A binder for this DNA-binding protein from Gammaproteobacteria faces a mixed chemical problem. The site is largely helical, with aliphatic and aromatic side chains lying close to charged ones, so a partner has to cover the greasy patches while accommodating their polar neighbours.

Target sequence: MSVSESISGKYGPLLSLQELAEILHRSPDGLRIALRGEQAYAKKLNSTKVKIGRRIYFSTPAIARLISDEFLGGVVNEAS

Starting design, a 94-residue minibinder: SVEPKDIIHLVFLLLEKFDGNENFKIFMPFFLLYVLEREKYEKEVKKYSKKELEKVIDFYNEEVKKELKDFPSKKALEAIESLIEALKEAAKEQ

Structure prediction before any mutation:
């Protein structure tokens, strides 16, 4: 089982802002403010956003893929 | 076993501080492989020299450890310490 599958298989497909804030041990308002900033981690998290109607979620598979691509792209052998 | 939520937390906490750091680019992959894909860790760690492994160990002790002072997951902290001991053993052989 890959790193990406291990992370995404544990959660449902979407995380609310509140659920992500709980995972990161931040207040929802604090996370909301941080995500409006220009730091690299904020841009990376924003890249996982999914808007469904008026609600904002964060894709769990996208978060898992982000982590795998960021750190394991050169390590994980993707050869077929 | 380290919970996926704690892995996500650890990654983004350390990214906030160490994004772009050369030693972080080696440390984090070792951690992820060690906890999630141990067989790939065993292969990957052998690609590094003793000197390179010692740099990663020093990076943990000098930089990362203090950022994790209040990290809430005991299991994650224990896994990191286990990784560091494994890196020390690998460095002795390389």
């Amino acid at each position: 089982m890959s790193v990406s599958e291990s992370i995404s298989g544990k959660y449902g497909p979407l995380l609310s802002l509140q659920e992500l804030a709980e995972i990161l041990h931040r207040s929802p308002d604090g996370l909301r403010i941080a995500l409006r900033g220009e730091q690299a981690y904020a841009k990376k998290l924003n890249s996982t956003k999914v808007k469904i109607g008026r609600r904002i979620y964060f894709s769990t598979p996208a978060i898992a893929r982000l982590i795998s691509d960021e750190f394991l792209g050169g390590v994980v052998n993707e050869a077929s | 076993s380290v919970e996926p939520k704690d892995i996500i937390h650890l990654v983004f906490l350390l990214l906030e501080k160490f994004d772009g750091n050369e030693n972080f680019k080696i440390f984090m992959p070792f951690f992820l492989l060690y906890v999630l894909e141990r067989e790939k860790y065993e292969k990957e760690v052998k690609k590094y020299s003793k000197k390179e492994l010692e740099k990663v160990i020093d990076f943990y002790n000098e930089e990362v450890k203090k950022e994790l002072k209040d990290f809430p997951s005991k299991k994650a902290l224990e896994a990191i310490e286990s990784l560091i001991e494994a890196l020390k053993e690998a460095a002795k052989e390389q």

Every structure and binding outcome here was computed, and none was measured. Each mutant was built on, and compared with, the best design so far, called the template. Mutations always refer to the binder.

## Mutant 1: V11A/E37Q

V11 rested on target I67 and F71, while E37 touched target S2 and V3 and hydrogen-bonded to the V3 backbone. With V11A/E37Q, predicted binding worsened sharply. Alanine reached only I67, and glutamine bonded to the target M1 backbone instead. Thinner coverage of F71 may have hurt, though either mutation could be responsible.

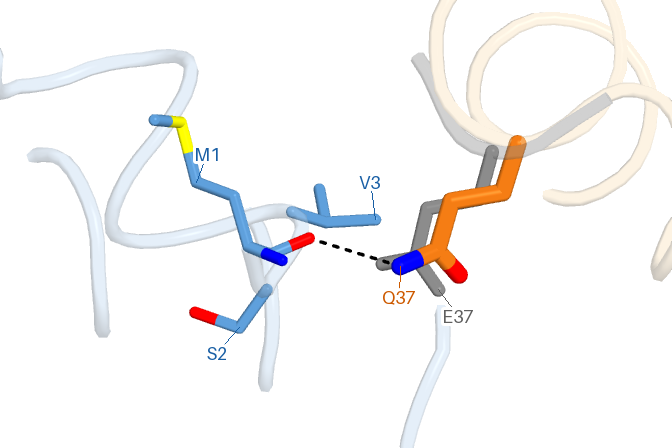
E37Q near target M1, S2 and V3, with the old side chain gray, the new one orange and target residues blue. Each close-up shows one of several predicted models, with close polar atoms joined by dashes; the text counts only contacts that most of the models share.

## Mutant 2: E16P/E37V

E16 formed a salt bridge with target R26 and lay against target Y41, and E37 held the target's N-terminus. The E16P/E37V variant showed much poorer predicted binding. The salt bridge and E37's hydrogen bond disappeared, as did the bond from binder H9 to the target L24 backbone. Proline probably also strained the first helix.

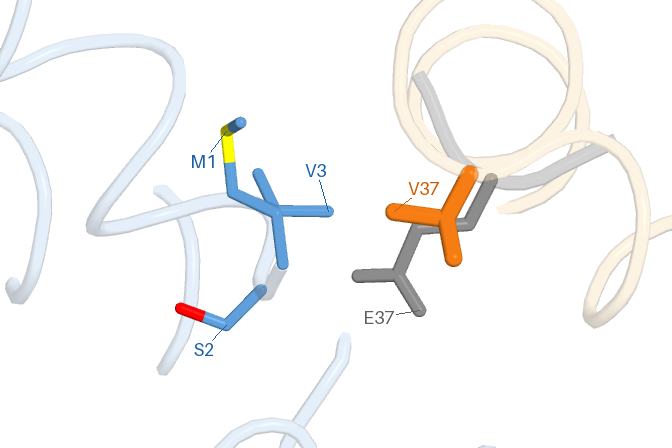
E37V near target M1, S2 and V3.

## Mutant 3: K5R/L32I/L33Q

K5 touched target Y11 and I23, L32 spanned target I67, F71 and L72, and L33 met that same L72. The binder was changed by K5R/L32I/L33Q, and predicted binding suffered. Arginine traded a backbone hydrogen bond with target Y11 for one with target E22, and glutamine kept L72. Both I32 and binder F12 lost I67, suggesting looser hydrophobic packing.

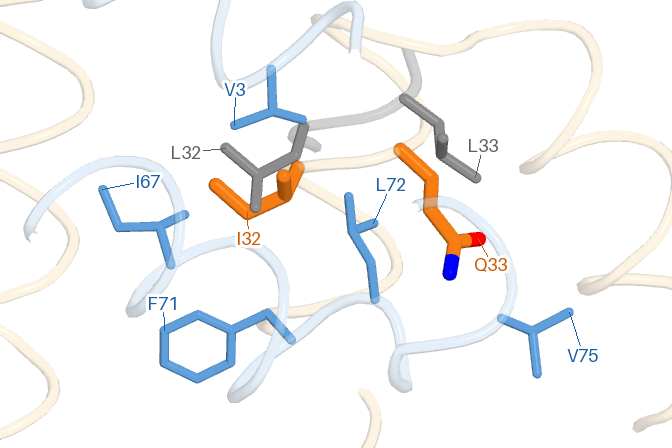
L32I and L33Q near target I67, F71 and L72.

## Mutant 4: H9W/L15Y/F24L

H9 hydrogen-bonded to the target L24 backbone, L15 touched target K44 and F71, and F24 also met F71. Following H9W/L15Y/F24L, the complex showed severely impaired binding in the model. No reliable pose emerged. The bulkier rings at 9 and 15 may have crowded the interface.

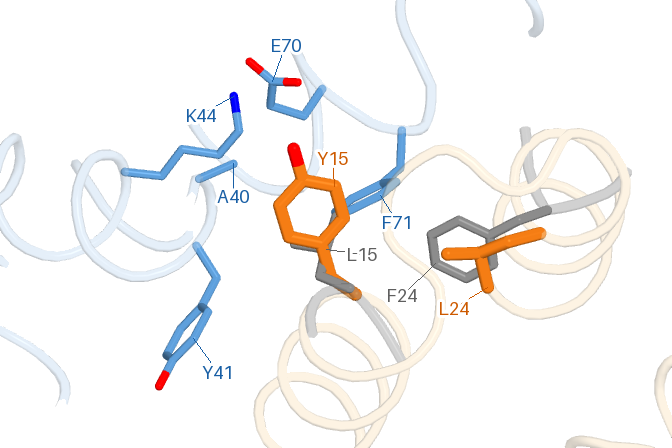
L15Y and F24L near target K44, E70 and F71.

## Mutant 5: F12L/L15I/F24Y

F12 sat among target L24, L45, L66 and I67, while L15 and F24 shared target F71. F12L/L15I/F24Y was classed as strongly affinity-reducing by prediction. Its placement on the target was uncertain. Leucine may be too small to replace the ring at 12, but that mutation was not isolated.

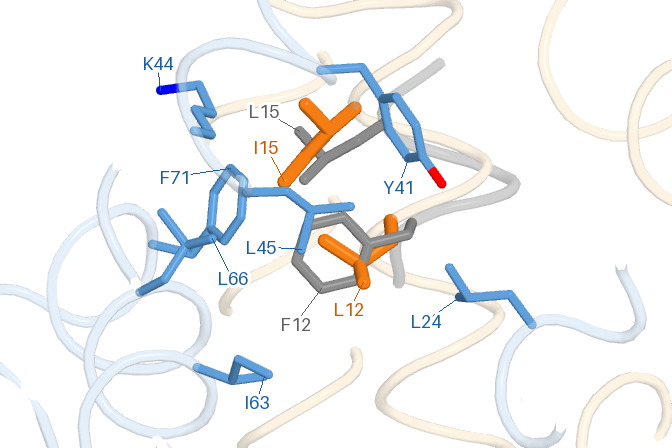
F12L and L15I near target L24, L45, L66 and F71.

## Mutant 6: K5N/F24R/E37D

K5 lay on target Y11 and I23, F24 on target F71, and E37 on target S2 and V3. With K5N/F24R/E37D, predicted binding fell steeply, leaving no trustworthy pose. Shortening two side chains and putting a charge in a hydrophobic contact could each have contributed.

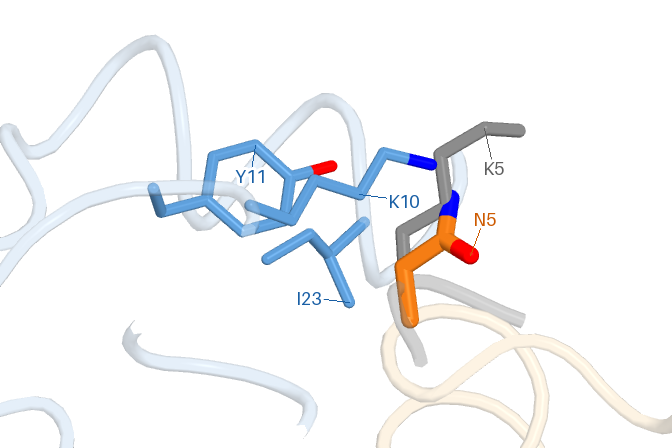
K5N near target K10, Y11 and I23.

## Mutant 7: M28I

M28, in the second helix, leaned on target F71. The M28I variant showed poorer predicted binding. Isoleucine made no lasting target contact, and binder F12 slipped off target L66 and I67. The shorter, branched side chain apparently could not reach the ring as methionine had.

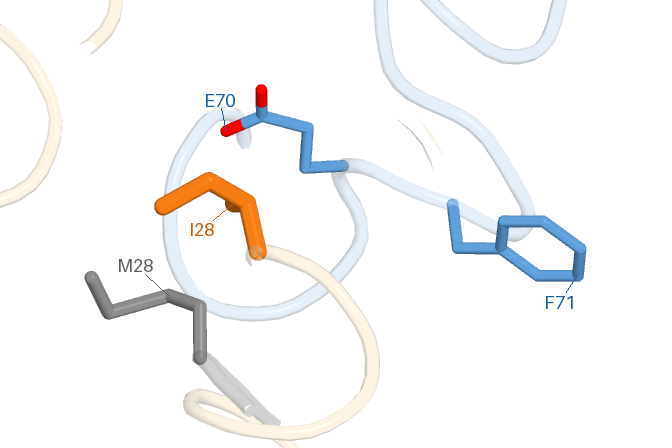
M28I near target E70 and F71.

## Mutant 8: V11L/L32V/E44H

V11 and L32 both touched target I67 and F71, and E44 met target V75. After V11L/L32V/E44H, a large loss of binding was predicted. L11 kept both partners, but V32 and binder F24 lost F71, and H44 only grazed target V76. Shifting bulk between the helices may have spoiled their fit around F71.

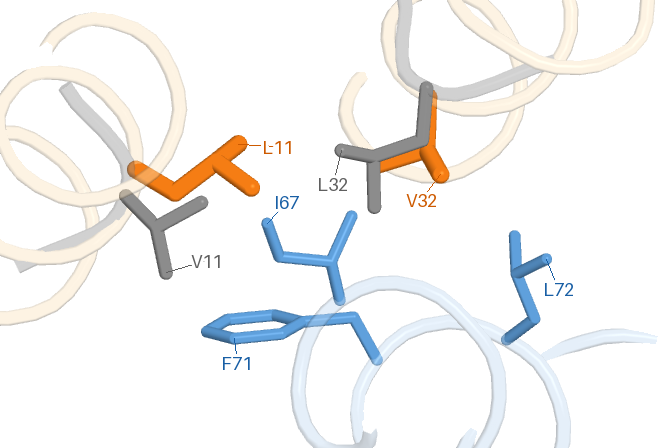
L32V and V11L near target I67, F71 and L72, with the old binder laid onto the new pose.

## Mutant 9: L15E/K40R

L15 touched target K44 and F71, whereas K40 had no persistent target contact. Following L15E/K40R, modelled binding was greatly impaired. Glutamate formed a salt bridge with target K44, but gave up F71 and sat near the negative target E70. R40 merely brushed target V76. The new ion pair probably could not repay the repulsion and lost packing.

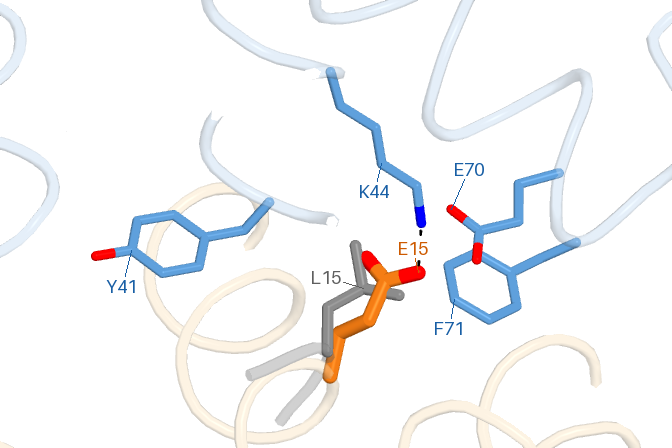
L15E near target K44, E70 and F71.

## Mutant 10: L33H/K47N

L33 lay against target L72, and K47 made no steady contact with the target. L33H/K47N was predicted to be affinity-enhancing and became the template. Histidine kept L72, N47 stayed unengaged, and target K44 exchanged its contact with binder L15 for a salt bridge with binder D19. That bridge may have helped, though neither mutation can be credited alone.

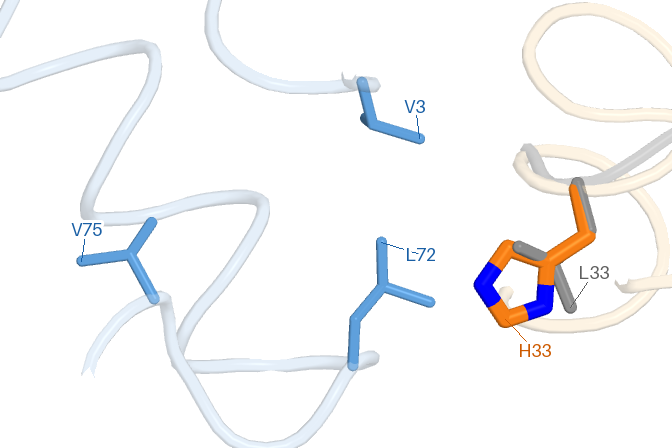
L33H near target V3, L72 and V75.

## Mutant 11: I8K

I8 nestled among target I7, I23 and I63. With I8K, predicted binding worsened dramatically, and the binder found no dependable pose. Burying a charge among three isoleucines would be costly, which is the likely explanation.

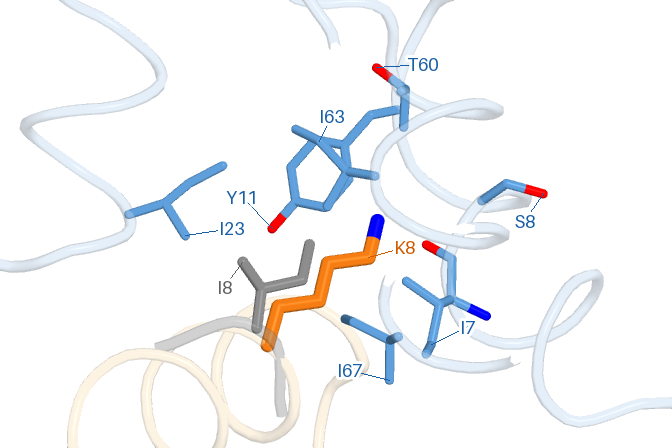
I8K near target I7, I23 and I63, with the variant laid onto the earlier design's pose.

## Mutant 12: I8M/P29I/L32P

I8 occupied that isoleucine cluster, P29 touched target F71, and L32 covered target I67, F71 and L72. The I8M/P29I/L32P variant showed far poorer predicted binding. Its pose was unresolved. Proline at 32 may have disrupted the second helix, masking whatever the other mutations did.

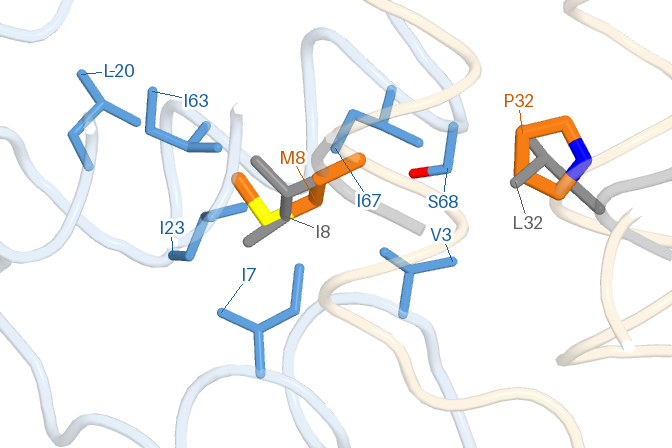
I8M and L32P near target I7, I23, I63 and I67.

## Mutant 13: P29K

P29 met target F71 from within the second helix. The binder was changed by P29K, predicted binding improved, and this became the template. Lysine lay against target L72 instead, with no salt bridge. Its long hydrocarbon stem may suit that leucine, and removing proline may have steadied the helix.

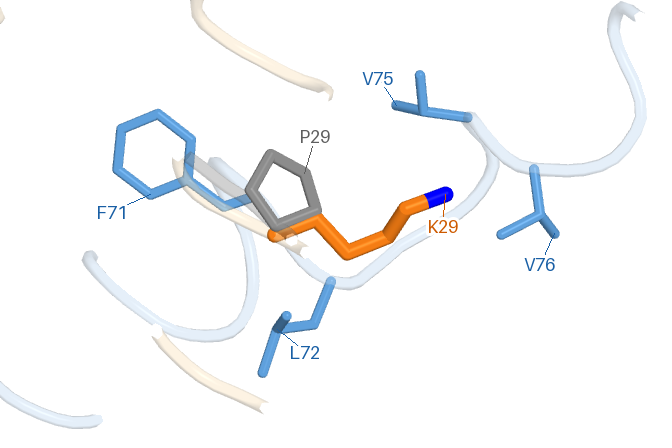
P29K near target F71 and L72.

## Mutant 14: H9K/V11F/E52Q

H9 touched target L24 and H25, V11 touched target I67 and F71, and E52 had no regular partner on the target. Following H9K/V11F/E52Q, the complex showed heavily impaired predicted binding. K9 kept the hydrogen bond to the target L24 backbone, and F11 spread onto target L66 and E70. However, binder L15 lost F71, L32 lost I67 and D19 lost its salt bridge, so the large ring may have displaced its neighbours.

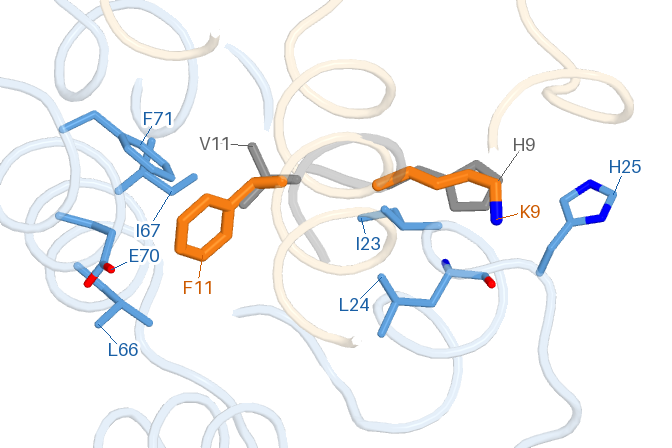
V11F and H9K near target L24, H25, I67 and F71.

## Mutant 15: F12K/L36I

F12 filled the patch around target L24, L45 and L66, and L36 touched target V3 and S6. The predicted class for F12K/L36I was strongly affinity-reducing. No credible pose remained. A charged lysine in place of the buried ring was the chemically likelier cause.

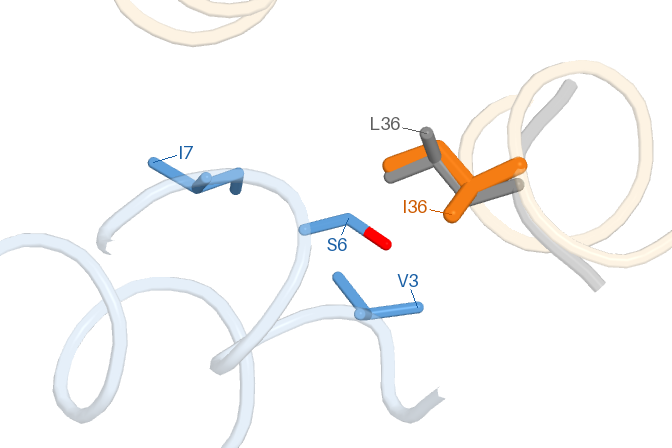
L36I near target V3, S6 and I7, with the variant laid onto the earlier design's pose.

## Mutant 16: M28Q

M28 still rested on target F71. With M28Q, predicted binding weakened. Glutamine kept the contact, while binder E37 lost target S2. Together with M28I, this suggested that the position needs both reach and nonpolar character.

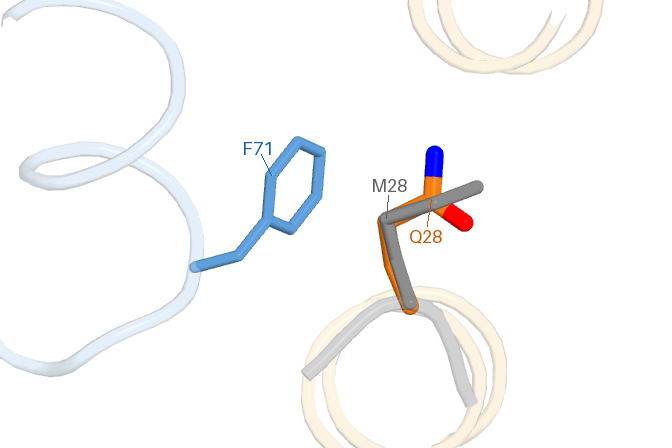
M28Q beside target F71.

## Mutant 17: L36I

L36 touched target V3 and S6 at the end of the second helix. The L36I variant showed essentially unchanged predicted binding, and the template stayed. Isoleucine kept both contacts. This tolerance pointed to F12K as the damaging mutation in mutant 15.

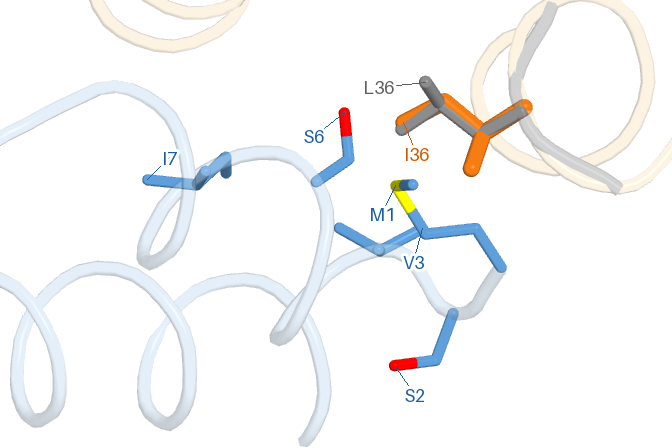
L36I near target V3 and S6.

## Mutant 18: E3W/P4L/K29L

E3 formed a salt bridge with target K10, P4 lay on target I7 and K10, and K29 touched target L72. E3W/P4L/K29L brought a large predicted impairment. Tryptophan found no stable partner, L4 shifted toward target V3 and S6, and binder L36 lost both of those residues. Since L29 kept L72, the trouble probably lay at the binder's N-terminus.

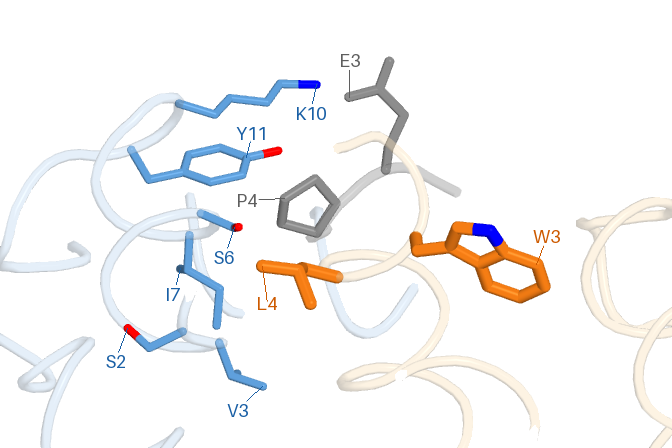
P4L and E3W near target V3, S6, I7 and K10.

## Mutant 19: F24L/K40R/S82I

F24 touched target F71, while K40 and S82 had no steady target contacts. Following F24L/K40R/S82I, the complex showed improved predicted binding, and all three mutations were kept. Leucine retained F71, binder K25 joined it there, and binder L36 gained a backbone hydrogen bond with target M1. R40 and I82 stayed unengaged. Some other contacts were lost, so the interface does not clearly explain the gain.

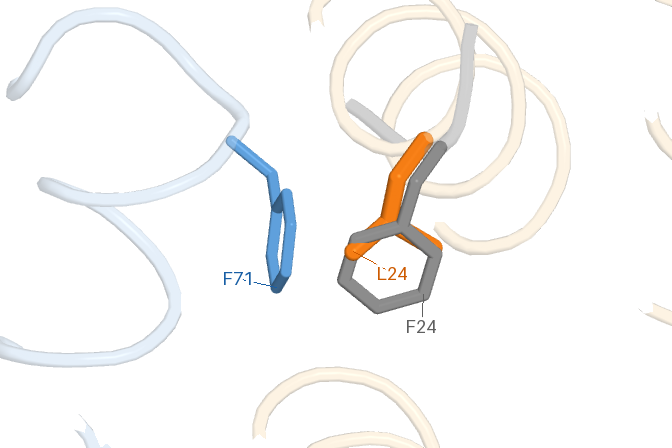
F24L beside target F71.

## What this target wants

The best design was mutant 19, carrying F24L/P29K/L33H/K40R/K47N/S82I. It had a confidently modelled interface and far better predicted binding than the start.

Final design: SVEPKDIIHLVFLLLEKFDGNENLKIFMKFFLHYVLERERYEKEVKNYSKKELEKVIDFYNEEVKKELKDFPSKKALEAIEILIEALKEAAKEQ

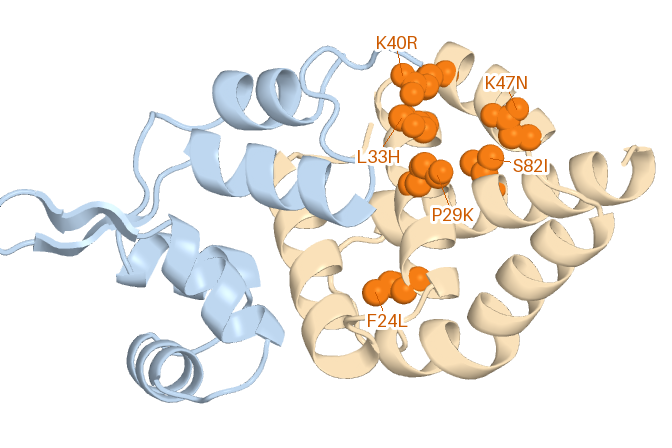
The final complex, with the target pale blue, the binder pale orange and side chains that differ from the start as orange spheres.

The predictions favor a hydrophobic core on the binder's first helix, with I8 among target I7, I23 and I63, and F12 against target L24, L45 and L66. Lysine should be avoided at both positions. Target F71 is best surrounded by moderately sized nonpolar side chains: V11, L15, L24, L32 and the long, flexible M28, which outperformed isoleucine and glutamine. Beside target L72, lysine is preferred to proline at 29 and histidine is accommodated at 33. Position 36 accepts leucine or isoleucine.

At the rim, the favored design pairs E16 with target R26, D19 with target K44, and H9 with the target L24 backbone. On the weaker evidence of combined mutations, the predictions also argue against resizing V11, placing an acid at 15 near target E70, adding bulk at 3 and 4, or introducing proline into the contact helices.